The binder covered a largely helical surface of a Mycobacterium nucleic acid-binding protein, where exposed tryptophan, proline, histidine and leucine side chains lay among charged ones. This miniprotein of 68 residues met it mainly with its first and third helices.

Target sequence: MTTCPVRAALHARVPELAHDLIEIVAVARDPGRRAKVAVRARIPGVNPVGACIGWGGLRIGDVEKRLHGERVSIVAYDPDPATYVTSAIAVPSATAHITDPTHHEIRVCVDAGDYPRALGKCGHNLRLAGELTHFHIQLQANTDPAPTPDTASPQLVAAH

Starting binder: MSSISDSIIEKMVAKLYERAEQSDKEDKISILKEIISILEDYLEKYGSKELADDLNSWKIILRKIASQ

Modelled complex:
């Protein structure tokens, strides 16, 4: 049986995954570079994202080390597609509105200063979010009001 | 108490869990009870939301293993 290395690393480090308190819903990867992993609780009262990240990021840091530095972002699954896609984009200003539920099309709007972060270098963040959620994501920058200098700082894309 | 103490506790628990996963059922149960005791004692004195979430998970895990 072929096993995804990201799933394997998470199961090895996260007791809640190993014992079925939480589950991995989906994984999207650029192998060796970065991954997004959607998780949800199987048991009420368990925090699936917190369990994977661990105190101070210690658990996810151990996972990334086992993966030889591949960066892993943990996404909260949500049955509401707008909430789930917004979480997958992982940009604070992001809002989402389903444009075609039958064809899984959704529009994500972000502040103009966050657009580079939402897109990611070579579009990786947007592409991985789409792969993870199985939505066709149309990314738009908000044009109203005019951007302030604070919204023109795209460096956070590189920090996850 | 400081977040440094939480880090030390998390690392201690992680090492115990690693040993538990390589142990038979009886030894695994004993190690899990030790993890729970460590976390209960720490949280009684100092509190920590992250470690309290962990404690809840460990209690659920212990019940699952003990019932098998």
């Amino acid at each position: 049986m072929t096993t995804c290395p990201v799933r394997a690393a998470l199961h090895a480090r996260v007791p809640e995954l190993a014992h079925d308190l939480i589950e991995i819903v989906a994984v999207a990867r650029d192998p060796g570079r970065r991954a997004k992993v959607a998780v949800r609780a199987r048991i009420p009262g368990v925090n699936p994202v917190g369990a994977c990240i661990g105190w101070g990021g210690l658990r996810i840091g151990d996972v990334e080390k086992r993966l030889h530095g591949e960066r892993v972002s943990i996404v909260a699954y949500d049955p509401d597609p707008a909430t789930y896609v917004t979480s997958a984009i992982a940009v604070p200003s992001a809002t989402a509105h389903i444009t075609d539920p039958t064809h899984h099309e959704i529009r994500v709007c972000v502040d103009a200063g966050d657009y580079p972060r939402a897109l990611g270098k070579c579009g990786h963040n947007l592409r991985l979010a789409g792969e993870l959620t199985h939505f066709h994501i149309q990314l738009q920058a908000n044009t109203d009001p005019a951007p302030t200098p604070d919204t023109a700082s795209p460096q956070l894309v590189a920090a996850h | 108490m400081s977040s440094i103490s939480d880090s030390i506790i998390e690392k201690m628990v992680a090492k115990l869990y690693e040993r538990a996963e390589q142990s038979d059922k009886e030894d695994k149960i004993s190690i899990l009870k030790e993890i729970i005791s460590i976390l209960e004692d720490y949280l009684e004195k100092y509190g920590s939301k992250e470690l309290a979430d962990d404690l809840n998970s460990w209690k659920i895990i212990l019940r699952k293993i003990a019932s098998q």

All structures and changes in binding described here were computed, not measured. Each candidate was made from, and compared with, the best design so far, called the incumbent.

## Candidate 1: S3R+I65V

Predicted affinity for the S3R+I65V variant stayed about the same. In the binder's opening loop, arginine lay against target W55 as serine had. On helix 3, the shorter valine only grazed target H19, and binder K64 lost its hydrogen bond to that residue's backbone. Neither swap was kept.

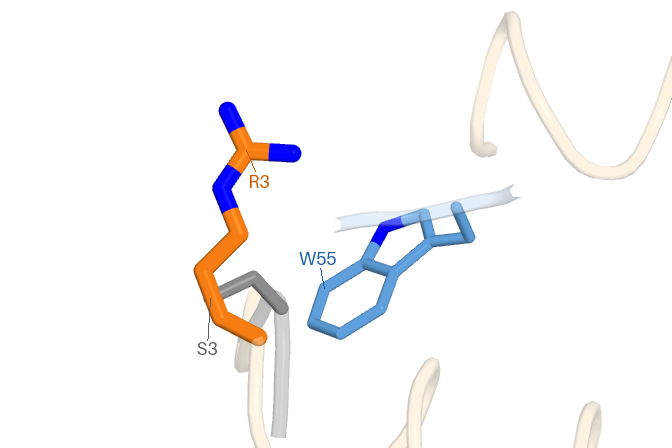
S3R beside target W55, with the old side chain in gray, the new one in orange and target residues in blue. These views use one predicted model apiece and draw its polar contacts as dashes; the text goes by what most predictions agree on, which may be fewer bonds.

## Candidate 2: Y17F+E50L

The Y17F+E50L mutant was expected to bind much as the incumbent did. Without its hydroxyl, the ring on helix 1 gave up a hydrogen bond to target H19 and packed against target R13, V14, P15 and A18. Binder E21 picked up a bond to H19, perhaps compensating, and binder I60 reached target I43. On helix 3, leucine replaced glutamate against target W55. The incumbent stayed.

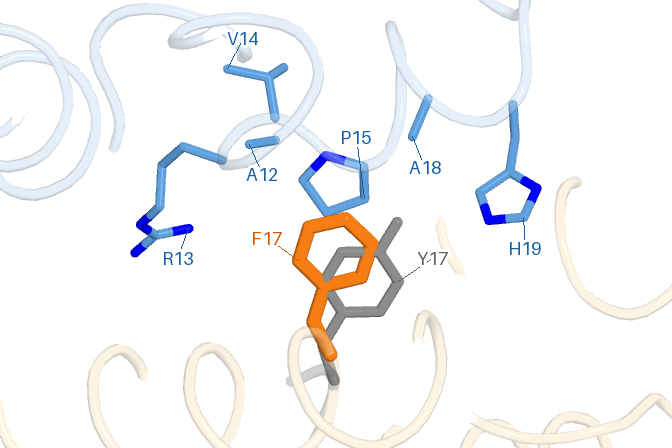
Y17F with target R13, V14, P15, A18 and H19.

## Candidate 3: S57N

The binding outlook for S57N was likely positive. Serine on helix 3 had touched and hydrogen-bonded to target E16. The longer asparagine preserved those contacts and also reached target L21 and V46. That added packing probably outweighed the loss of binder K64's bond to the target H19 backbone. This candidate became the incumbent.

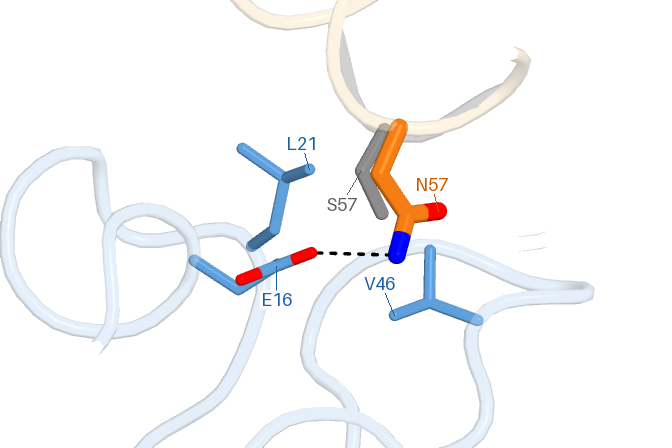
S57N with target E16, L21 and V46.

## Candidate 4: D6Q+N57L

After D6Q+N57L, the binder was predicted to hold the target far more loosely, and it could not be placed reliably. D6 on helix 1 had packed against and hydrogen-bonded to target W55, while N57 had bonded to target E16. Leucine's side chain cannot make such a bond, a plausible cost, though glutamine may also have contributed. The pair was discarded.

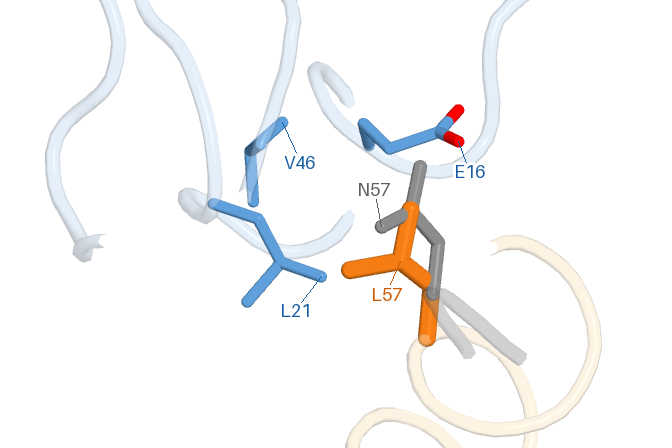
N57L with target E16, L21 and V46.

## Candidate 5: E50A

E50A was expected to leave the complex about as stable as before. Trimming glutamate to a methyl group removed most of its contact with target W55, so that contact apparently contributed little. The swap was not retained.

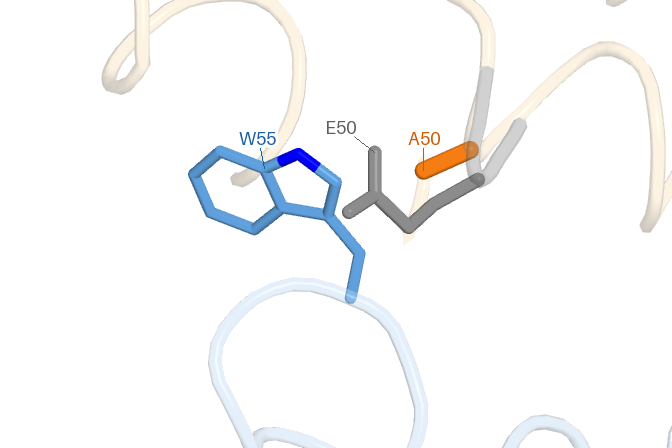
E50A beside target W55.

## Candidate 6: S7M+E50L

Predicted affinity for the S7M+E50L variant was essentially unchanged. On helix 1, methionine settled against target W55 and L58, which serine had only brushed, and leucine again lay against W55. More hydrophobic contact here brought no evident benefit, and the incumbent stood.

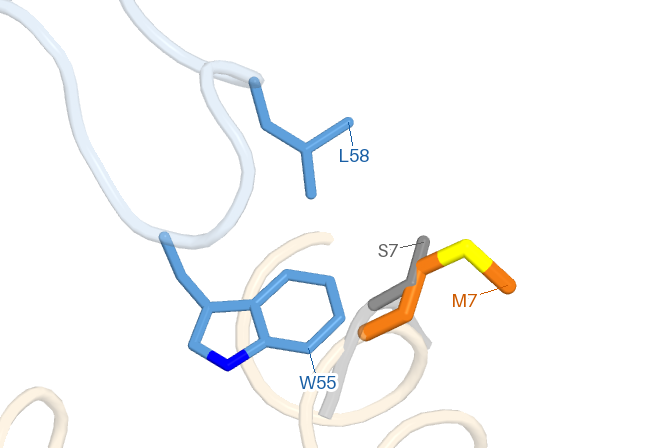
S7M with target W55 and L58.

## Candidate 7: Y17E+I60M

The Y17E+I60M mutant was expected to bind much less avidly, and no dependable arrangement of the complex emerged. Y17 had rested on target P15 and H19, and I60, on helix 3, against target L21. Exchanging a ring that suits proline for a carboxylate seemed the likelier problem, but methionine's share could not be separated. Neither swap was carried forward.

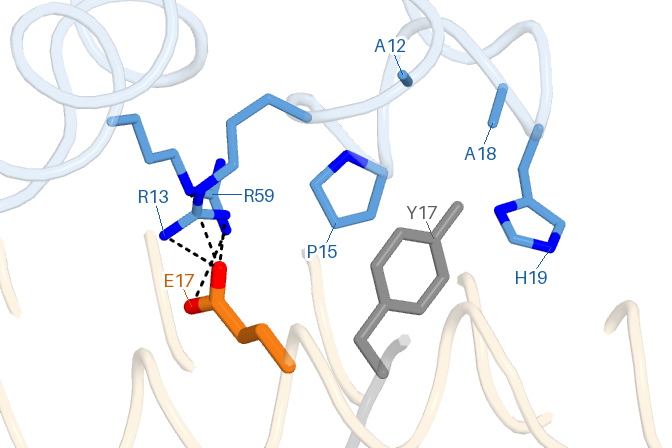
Y17E with target R13, P15, A18 and H19.

## Candidate 8: E21T

For E21T, the binding outlook was likely neutral. This helix 1 glutamate had only skimmed target H19, and the shorter threonine made no lasting contact. There was apparently little to lose, and E21 remained.

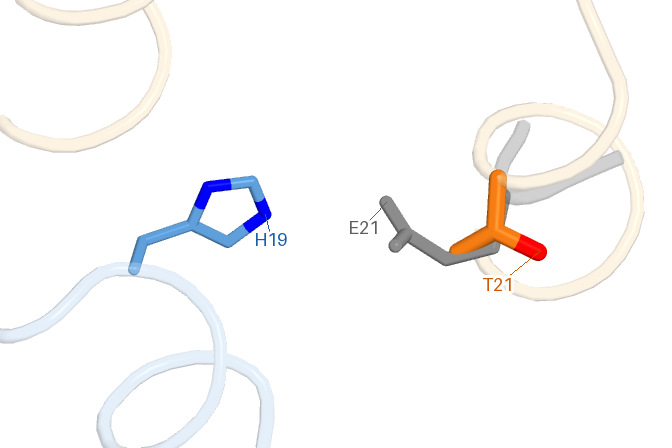
E21T near target H19.

## Candidate 9: W58M

After W58M, the binder's modelled grip was looser than the incumbent's. Methionine on helix 3 still met target P15, so no partner was lost. The likely difference was the quality of the packing, since tryptophan's broad, rigid face suits a proline ring better than a flexible chain does. Tryptophan stayed.

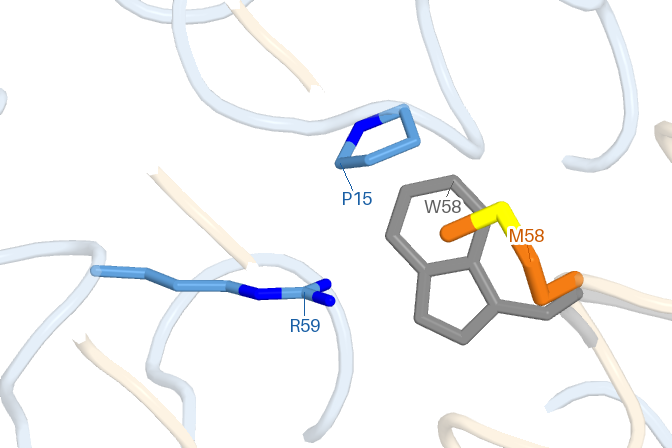
W58M with target P15 and R59.

## Candidate 10: K11L+N57F

K11L+N57F was expected to weaken the complex greatly, and its binding geometry was uncertain. K11 on helix 1 had made only glancing contact with target L58, whereas N57 had fitted among target E16, L21 and V46. Phenylalanine could crowd that site and cannot donate the bond to E16, although neither swap was tested alone. Both were dropped.

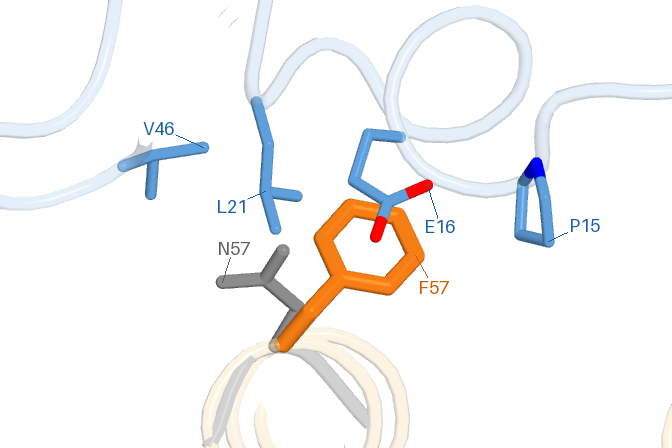
N57F laid onto the incumbent's pose, with target P15, E16, L21 and V46.

## Candidate 11: E10Q+E50H

Predicted affinity for the E10Q+E50H variant fell sharply. E10 on helix 1 had formed salt bridges with target R13 and R59. Neutral glutamine lost them, keeping contact with target L58 and adding W55. Histidine packed against target G54 and W55 and hydrogen-bonded to the W55 backbone. The missing charge was the likeliest cause, though histidine could not be ruled out. The pair was rejected.

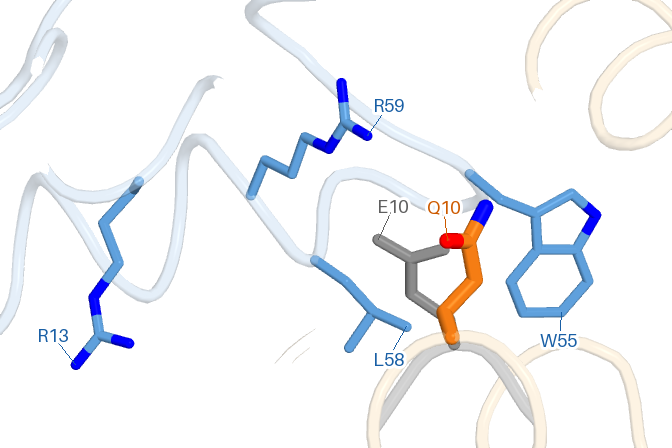
E10Q with target R13, W55, L58 and R59.

## Candidate 12: Y17K

The Y17K mutant was predicted to bind far less avidly, with no trustworthy placement on the target. Lysine removed the ring that had covered target P15 and H19 and put a positive charge near target R13. Taken with the phenylalanine and glutamate candidates, this suggested that the site needed the ring more than the hydroxyl. Tyrosine was retained.

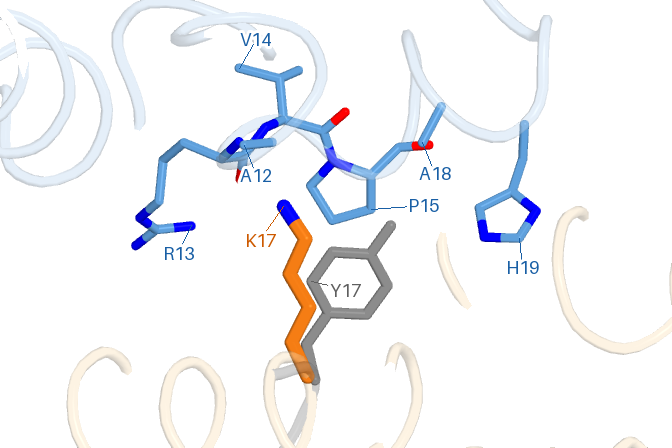
Y17K laid onto the incumbent's pose, with target R13, P15, A18 and H19.

## Candidate 13: D6N

The binding outlook for D6N was likely neutral. Asparagine still leaned on target W55 but lacked aspartate's hydrogen bond, and binder S3 also lost touch with W55. Those contacts seemed dispensable, and the incumbent was unchanged.

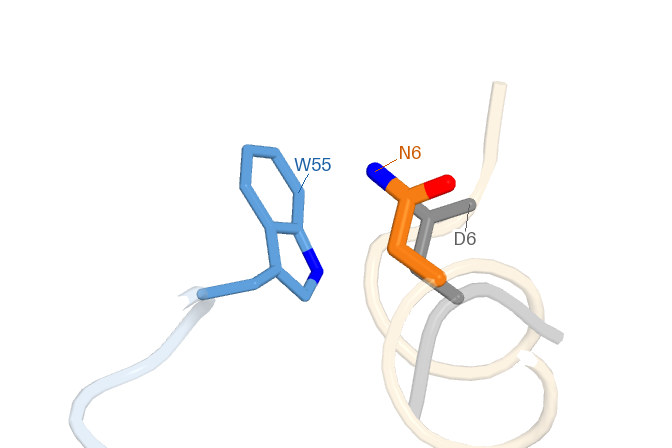
D6N beside target W55.

## Candidate 14: E10R+E21D

After E10R+E21D, the predicted hold on the target was far looser, and the model found no convincing complex. Arginine put a positive charge where glutamate had paired with target R13 and R59. Since E21 had scarcely met target H19 and had tolerated threonine, repulsion at binder position 10 was the more plausible explanation. Neither swap survived.

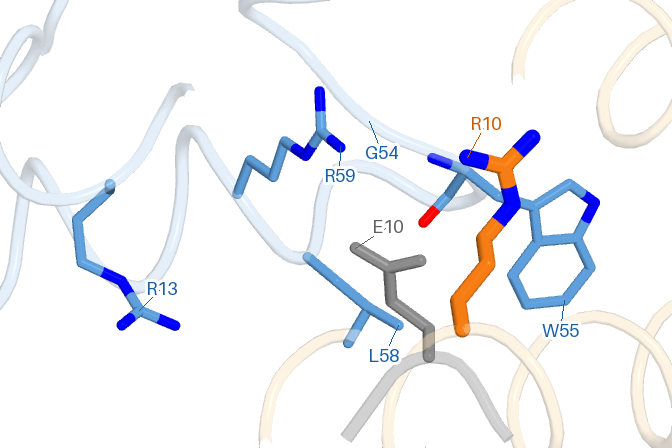
E10R with target R13, W55, L58 and R59.

## Candidate 15: A14K

A14K was expected to leave the strength of the complex unchanged. Alanine on helix 1 had hardly reached target R13. Lysine packed against it and formed a salt bridge with target D62, but repulsion from R13 may have cancelled the gain. The swap was set aside.

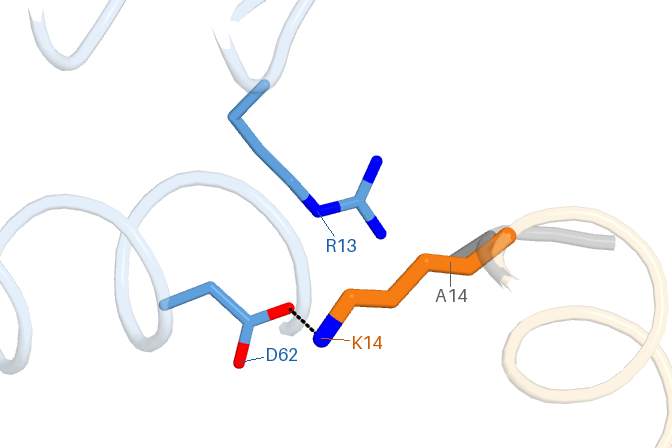
A14K with target R13 and D62.

## Candidate 16: E10D+A14F

Predicted affinity for the E10D+A14F variant went up. The shorter aspartate kept the salt bridge to target R13, lost the one to R59, and packed against target W55 and L58, despite lying near the like charge of target D62. Phenylalanine supplied an uncharged face against R13, a pairing that often suits arginine.

Contacts shifted elsewhere too: binder I9 and L39 met target W55, binder S7 met target L58, and binder S3 and E50 eased away from W55. Neither swap could be credited alone, and both entered the new incumbent.

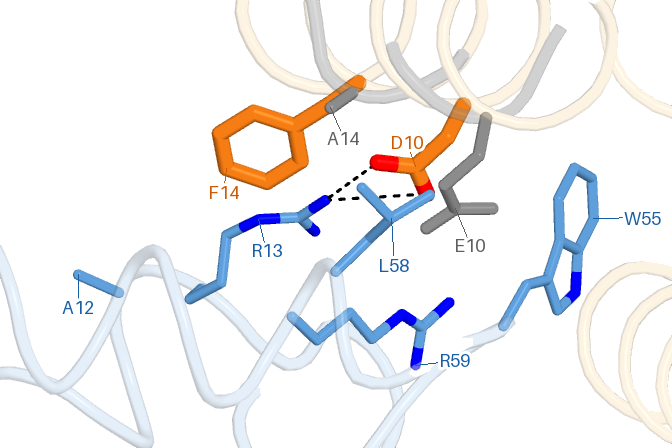
E10D+A14F with target R13, W55, L58 and R59.

## Candidate 17: E50D

The E50D mutant was expected to bind less avidly than the incumbent. Glutamate had only brushed target W55 and G56, while aspartate packed against W55 and hydrogen-bonded to it. Binder S7 lost its packing against target L58, but the contacts did not clearly explain the decline. Glutamate stayed.

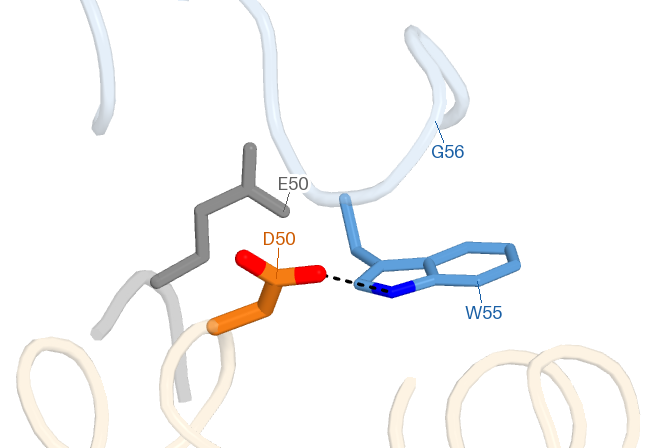
E50D with target W55 and G56.

## Candidate 18: S3R+L51F

The binding outlook for S3R+L51F was likely neutral. Like serine, arginine made no persistent contact with the target. On helix 3, phenylalanine took over leucine's packing against target W55, and binder E50 regained contact there. The larger ring offered no apparent advantage, and the pair was not kept.

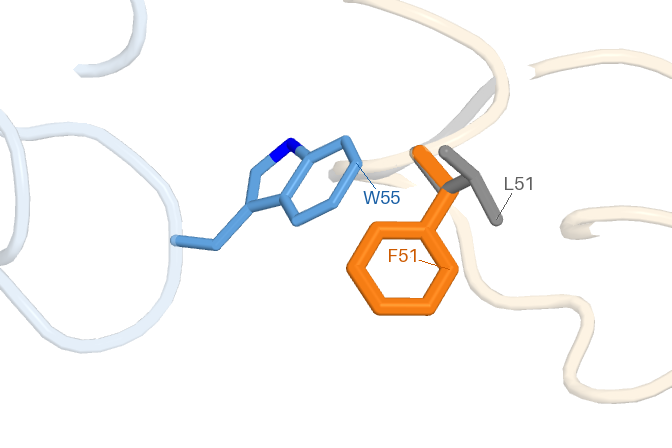
L51F beside target W55.

## What the target wanted

The best design was candidate 16, which carried E10D+A14F+S57N. It was predicted to bind far better than the starting binder, with a confidently modelled interface.

Final binder: MSSISDSIIDKMVFKLYERAEQSDKEDKISILKEIISILEDYLEKYGSKELADDLNNWKIILRKIASQ

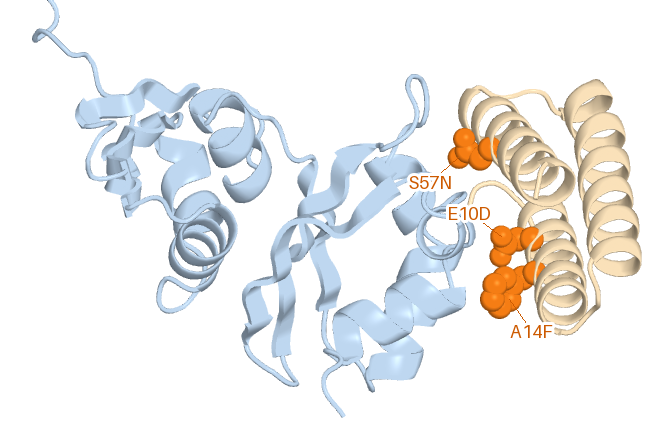
The final complex, with the target in pale blue, the binder in pale orange and the side chains changed from the start as orange spheres.

The predictions favored aromatic side chains at binder positions 17 and 58, against target P15. Binder I60, I61, K64 and I65 covered neighboring target H19 and L21, though none was varied alone. At binder position 57 they favored asparagine, which bonded to target E16 while reaching target L21. Across from target R13, they favored an acid at position 10, best as aspartate paired with phenylalanine at 14. Binder D54, never varied, supplied the remaining salt bridge to target R59.

Target W55 was surrounded by binder D6, I9, D10, L39, L51 and D54, but candidates with larger hydrophobic side chains at positions 7, 50 or 51 showed no predicted gain. The predictions argued against lysine at 17, methionine at 58 and aspartate at 50. Less certainly, because the swaps came in pairs, they also argued against glutamate at 17, losing the negative charge at 10, and placing a bulky nonpolar side chain at 57.